Client: What is the target, and where does the binder sit?

Consultant: The target is bacterial YbaK, a deacylase that removes cysteine from mischarged tRNA. The site spans strands, loops and helices, with exposed hydrophobic side chains among many arginines.

Client: Here is the target sequence: METPALRALASSGVAFEVVRVDPPPRSAEESAARQGIALERLVRTIVVRRGADDYVFVLVPGGRQIDWPKLRAHLGVNRLALPDAEEAKAATGYERGAITPFGSRRPWPVIADATIPALERVAIGGGARGVNLHMTAADLLCATGAEVADVTKPA

And here is the starting design, a 77-residue minibinder: MDYRSMSAEELEALLQRRAQALEEIRRENGGAFRDEQDEAQLEMLQAALADFAAGKSHDEVLDDNPDVEPYLYKYLQ

Backbone model:
């Protein structure tokens, strides 16, 4: 399946591998297992609303969850929100379960959790269920322009 | 709707109802979420509920978990 993420990356010169899981996995754990990677290398993309028409992608490795107080402090705000499916699609161009910072409708800021740089290689969504992008953590951070911050805690 | 005017019991019940709805979605999908946004929402709600279980007051829970308020408003309507 061709996605905005795949088109964006194809023109970027970034080294990546497309790994397809068909039928699409029902969980992060199944996805990691079928891709042959540790769960911690499977990086979730969570879209968060910082304000009116103001979104941020948060990259969270498997086995971890957003630490909301840390994220609020990092972004300098009193409150954040998780958009519903319609709002998320309007902001990113992606359906829920397939959200990725690559090829997003608008270039929202990316916050990558501080644990990500040490993972060496990572997997991230490719813009459709069952489509995954494998790359080095360094290439992920560079390609997304991610700001690295301590914003998660163990699940 | 003003969530700060709710009793602690009312607020906790509302958070629990939403968390239970998300847990039901997870159960129907074989014990996991297909959608990372739903997973993140459940994690957020569980943190607020854990604060109630630790004995925090209504105001303390909302002060420490302000991100739940927009979702509570949405589901009250």
């Amino acid at each position: 399946m061709e996605t905005p993420a795949l088109r964006a990356l194809a023109s970027s010169g970034v080294a990546f591998e497309v790994v397809r899981v068909d039928p699409p996995p029902r969980s992060a754990e199944e996805s990691a297992a079928r891709q042959g990677i540790a769960l911690e290398r499977l990086v979730r993309t969570i879209v968060v609303r910082r304000g009116a028409d103001d979104y941020v992608f948060v990259l969270v490795p498997g086995g971890r969850q957003i630490d909301w107080p840390k994220l609020r402090a990092h972004l300098g705000v009193n409150r954040l929100a998780l958009p519903d499916a319609e709002e998320a699609k309007a902001a990113t161009g992606y359906e829920r379960g397939a959200i990725t910072p690559f090829g997003s409708r608008r270039p929202w800021p990316v916050i990558a959790d501080a644990t990500i740089p040490a993972l060496e290689r990572v997997a991230i969504g490719g813009g459709a269920r069952g489509v995954n992008l494998h790359m080095t953590a360094a290439d992920l951070l560079c390609a997304t322009g991610a700001e690295v911050a301590d914003v998660t805690k163990p699940a | 709707m003003d969530y700060r005017s709710m009793s602690a019991e009312e607020l906790e019940a509302l958070l629990q109802r939403r968390a239970q709805a998300l847990e039901e979605i997870r159960r129907e999908n074989g014990g996991a979420f297909r959608d990372e946004q739903d997973e993140a929402q459940l994690e957020m709600l569980q943190a607020a509920l854990a604060d109630f279980a630790a004995g925090k007051s209504h105001d303390e829970v909302l002060d420490d978990n302000p991100d739940v308020e927009p979702y509570l408003y949405k589901y009250l309507q």

Consultant: All structures and binding outcomes here come from computation, not measurement. Every edit is in the binder, and each mutant is compared with the parent sequence, the best design so far.

Client: What happens with Glu43 to Pro plus Asp67 to Arg?

Consultant: The pair is predicted to be very harmful. In the parent sequence, Glu43 forms a salt bridge with target Arg44, while Asp67 pairs with target Arg72 and hydrogen-bonds to the backbone of target Leu80. The mutant cannot be placed reliably. Proline may disrupt helix 2 and arginine may repel target Arg72, but their effects cannot be separated.

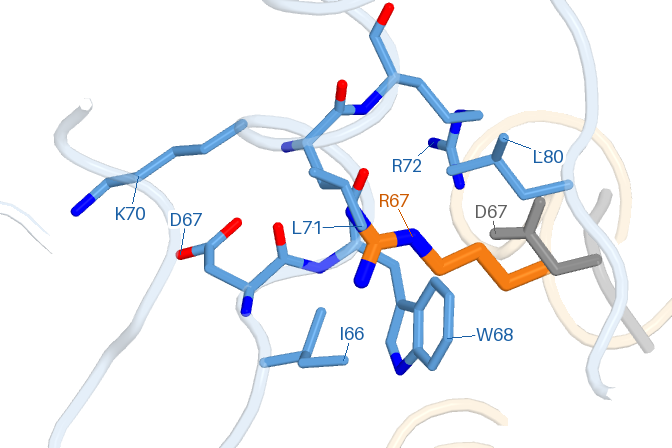
Asp67 to Arg, overlaid on the parent sequence's pose near target Trp68, Arg72 and Leu80, with the old side chain gray, the new orange and target residues blue. The close-ups each come from a single predicted structure, whose polar contacts are dashed; some don't hold up in repeat predictions, and the text doesn't count them.

Client: And Ala40 to Met, in helix 2?

Consultant: That is predicted to be harmful. Alanine rests against target Ile46 and Leu82. Methionine keeps the former but trades the latter for target Gln65 and Ile66, suggesting that a longer side chain fits poorly here.

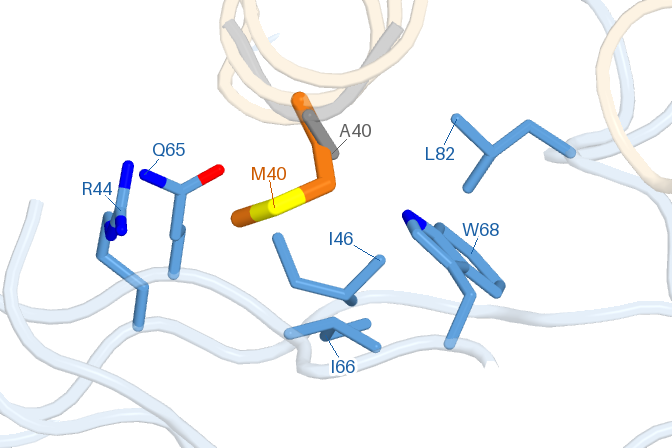
Ala40 to Met, with target Ile46, Gln65, Ile66 and Leu82.

Client: What about Ala40 to Tyr with Asp64 to Gln?

Consultant: Together they are predicted to be very harmful. No dependable binding arrangement emerges to compare with Ala40's packing or the hydrogen bond from Asp64's backbone, in helix 3, to target Arg72. Crowding by tyrosine would agree with the methionine result, though either edit could contribute.

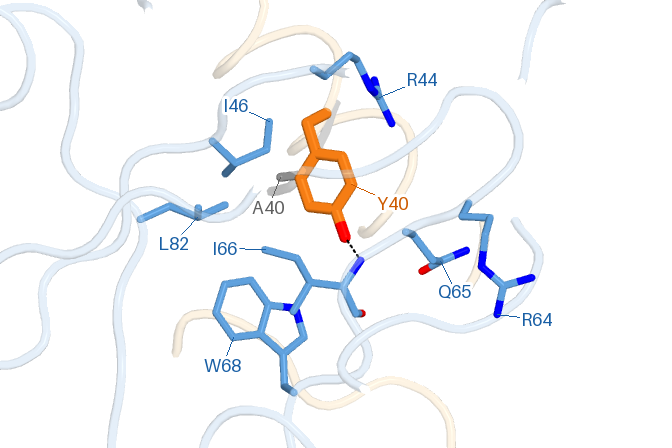
Ala40 to Tyr, with target Ile46, Trp68 and Leu82.

Client: How does Glu36 to Pro fare?

Consultant: It is predicted to be helpful, and this mutant becomes the parent sequence. Glutamate lies against target Arg44 and Ile46, whereas proline keeps only the arginine contact. Binder Tyr71 also loses its hold on target Leu82, so contacts do not explain the gain. Proline may stabilize the start of helix 2, where its rigid ring is easily accommodated.

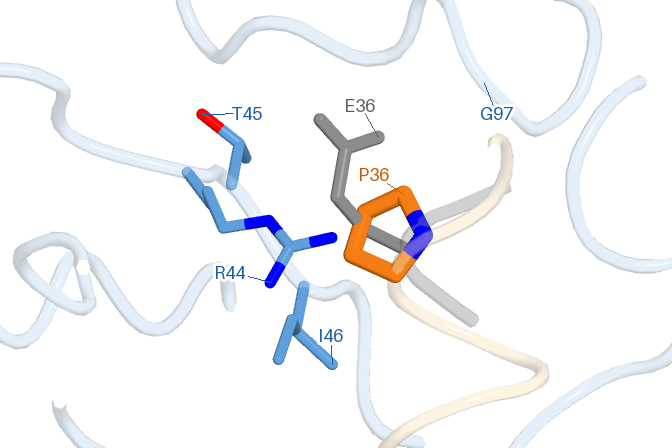
Glu36 to Pro, beside target Arg44 and Ile46.

Client: What does Asp67 to Val do?

Consultant: This helix 4 edit is predicted to be harmful. Valine touches target Trp68 and Leu80 but cannot form aspartate's salt bridge to target Arg72 or its hydrogen bond to the target backbone. Binder Met44 also loses contact with target Trp68. Hydrophobic packing seems a poor substitute for those polar bonds.

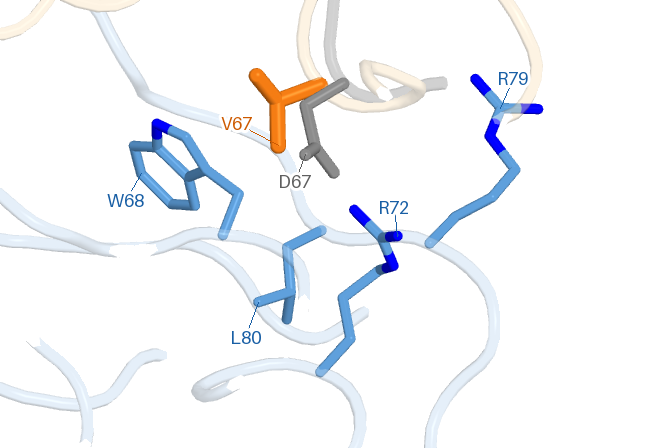
Asp67 to Val, with target Trp68, Arg72 and Leu80.

Client: And Glu28 to Asp combined with Asp35 to Glu?

Consultant: The combination is predicted to be very harmful, despite preserving charge. Binder residue 28, in helix 1, goes from grazing target Arg26 to hydrogen-bonding with it through the binder backbone. Binder loop residue 35 switches its salt bridge from target Arg96 to target Arg129 and bonds to the backbone of target Gly97. The original pairing may matter, but neither edit is seen alone.

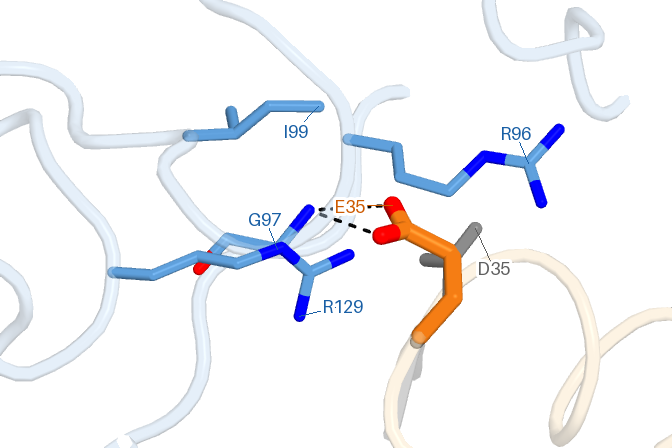
Asp35 to Glu, among target Arg96, Gly97 and Arg129.

Client: What about Arg34 to Phe, in that loop?

Consultant: It is predicted to be harmful. Arginine lies against target Arg26, close to the like charge of target Arg129. Phenylalanine removes that charge and contacts both, plus target Pro25 and Gly97. These apparently favorable contacts leave the result unexplained.

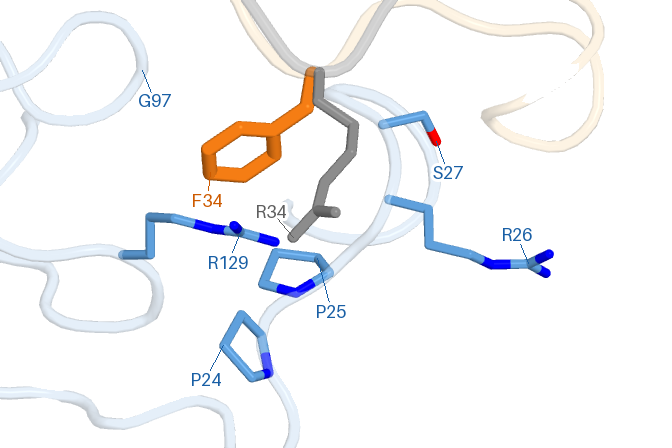
Arg34 to Phe, with target Pro25, Arg26, Gly97 and Arg129.

Client: How about Ala47 to Asp?

Consultant: The edit is predicted to be helpful and joins Pro36 in the parent sequence. Alanine has no lasting target contact, while aspartate forms a salt bridge with target Lys153, probably giving helix 2 an extra anchor.

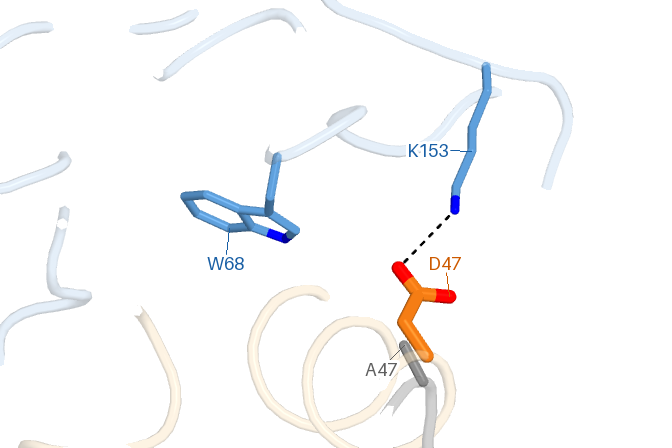
Ala47 to Asp, near target Trp68 and Lys153.

Client: What comes of Ala32 to Gly with Gln41 to Ala?

Consultant: They are predicted to be helpful, and both carry forward. Packing fades to a light touch between binder residue 32 and target Ser27, and between binder residue 41, in helix 2, and target Leu82. Binder Arg34 gains a backbone hydrogen bond with target Arg26, while binder Asn29 loses its bond to that backbone and binder Met44 leaves target Leu82. Glycine may let the loop settle differently, but the credit belongs to the pair.

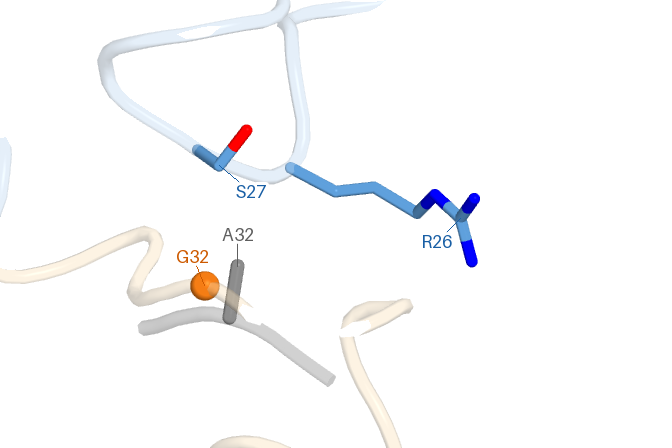
Ala32 to Gly, beside target Arg26 and Ser27.

Client: And Asn29 to Tyr, in helix 1?

Consultant: Tyrosine is predicted to be harmful there. Asparagine sits against target Arg26, which the ring only brushes. Other contacts shift too, with binder Asp35 leaving target Gly97 and binder Gln37 exchanging target Arg96 for a backbone bond at target Pro83. The added bulk may disturb the neighboring loop.

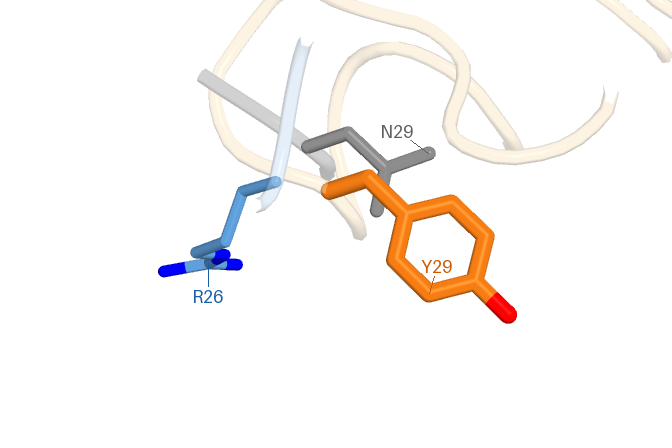
Asn29 to Tyr, beside target Arg26.

Client: What does Glu69 to Gln change?

Consultant: It is predicted to be harmless but offers no gain, so the parent sequence stays. A salt bridge from helix 4 to target Arg79 dwindles to a marginal contact, suggesting that this pairing contributes little.

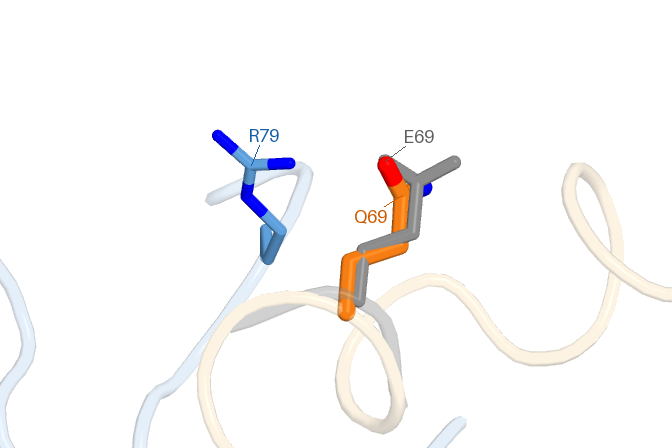
Glu69 to Gln, near target Arg79.

Client: And Tyr73 to Asp, in the same helix?

Consultant: That is predicted to be helpful, and it enters the parent sequence. Neither side chain contacts the target consistently, so there is no direct explanation. Extra negative charge might complement this arginine-rich site from a distance.

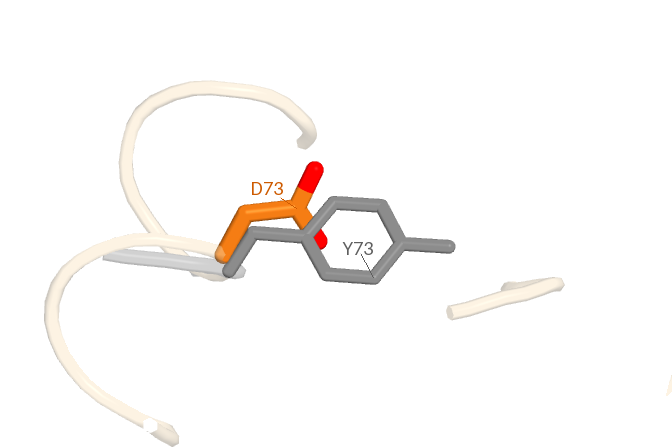
Tyr73 to Asp, with no target residue close enough to draw.

Client: What about Asp67 to Ile together with Glu69 to Asp?

Consultant: These edits are predicted to be very harmful. Both positions disengage, losing the salt bridges to target Arg72 and Arg79 and the hydrogen bond to target Leu80. Binder Pro70 and Lys74 lose packing too. The earlier single edits point toward position 67, although shortening residue 69 could contribute.

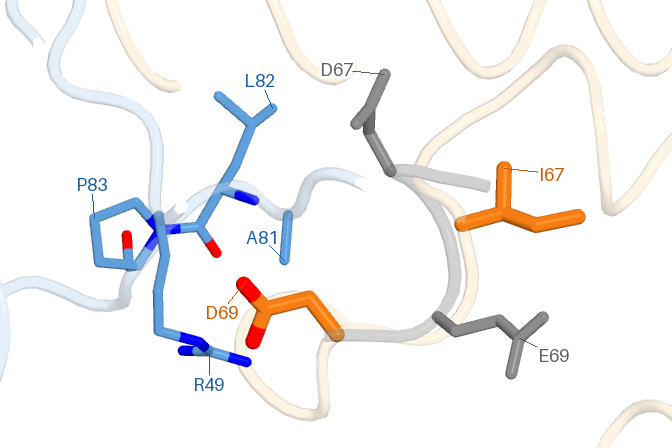
Asp67 to Ile and Glu69 to Asp, with the old binder overlaid on the new pose near target Arg49, Ala81, Leu82 and Pro83.

Client: How do Phe33 to Lys and Asp47 to Gln do together?

Consultant: They are predicted to be harmful. Where phenylalanine skims the target, lysine packs more extensively, and its loop backbone hydrogen-bonds with target Pro25 and Arg26. However, binder Arg34 loses its contacts with target Arg26, and binder residue 47 trades its salt bridge to target Lys153 for a hydrogen bond. Either loss might outweigh the gains.

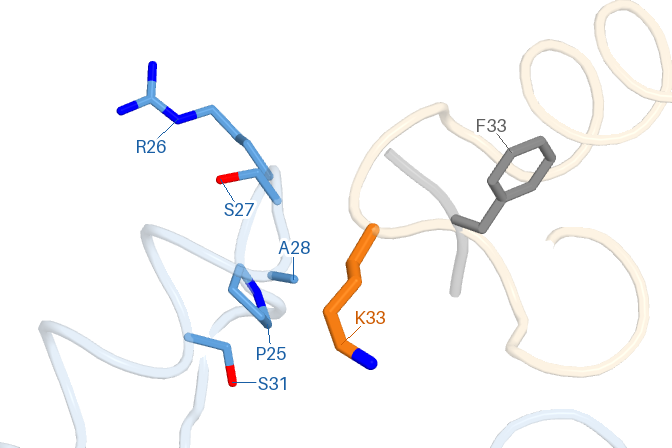
Phe33 to Lys, with target Pro25, Arg26, Ser27, Ala28 and Ser31.

Client: And Gln37 to Asn, in helix 2?

Consultant: It is predicted to be harmless, though it is not adopted. The shorter amide packs against target Arg96 instead of target Ile46 but still hydrogen-bonds to the backbone of target Val47, which may be why either length serves.

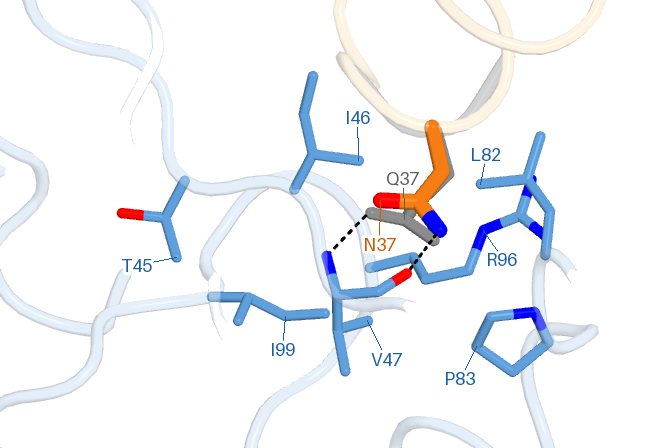
Gln37 to Asn, among target Ile46, Val47 and Arg96.

Client: What happens with Glu39 to Gln?

Consultant: This too is predicted to be harmless, leaving the parent sequence unchanged. The salt bridge from this helix 2 position to target Arg44 becomes a hydrogen bond, but a like-charge encounter with target Glu29 disappears and binder Lys74 pairs with target Asp84. These changes may cancel out.

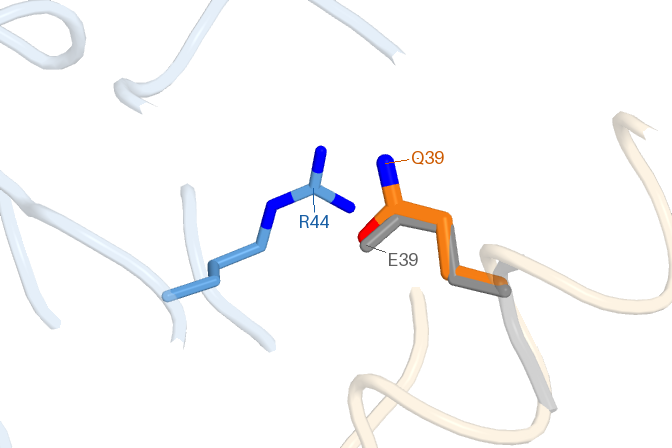
Glu39 to Gln, beside target Arg44.

Client: Which design is best overall?

Consultant: The one carrying Ala32 to Gly, Glu36 to Pro, Gln41 to Ala, Ala47 to Asp and Tyr73 to Asp. It is predicted to be far better than the start, with a confidently modelled interface.

Its sequence is: MDYRSMSAEELEALLQRRAQALEEIRRENGGGFRDPQDEAALEMLQDALADFAAGKSHDEVLDDNPDVEPYLDKYLQ

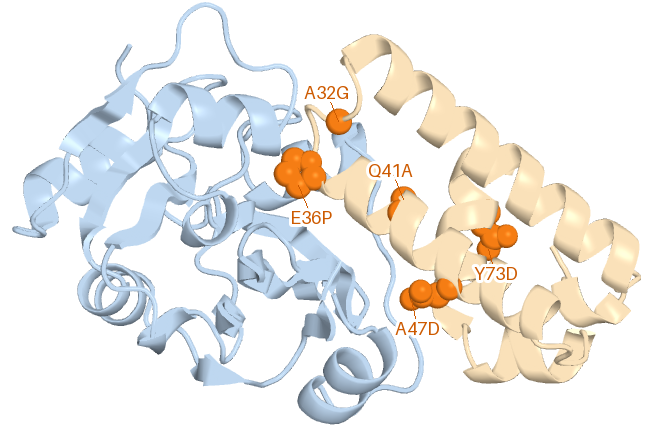
The whole final complex, with the target pale blue, the binder pale orange and side chains that differ from the start as orange spheres.

Client: So what does this target want from a binder?

Consultant: The predictions favor acidic side chains around a compact hydrophobic center. Binder Asp67 engages target Arg72 and the backbone of target Leu80, binder Asp47 meets target Lys153, and binder Asp35 and Asp38 pair with target Arg96. Centrally, the binder's small Ala40 rests on target Ile46, its Met44 covers target Trp68 and Leu82, and an amide at position 37 reaches the backbone of target Val47.

Elsewhere in the binder, they favor Pro36, Asp73, and Gly32 together with Ala41, while positions 39 and 69 each tolerate glutamine. They argue against bulk at 40, aromatic replacements for Asn29 or Arg34, and giving up the carboxylate at 67. Extra contacts alone do not ensure better predicted binding.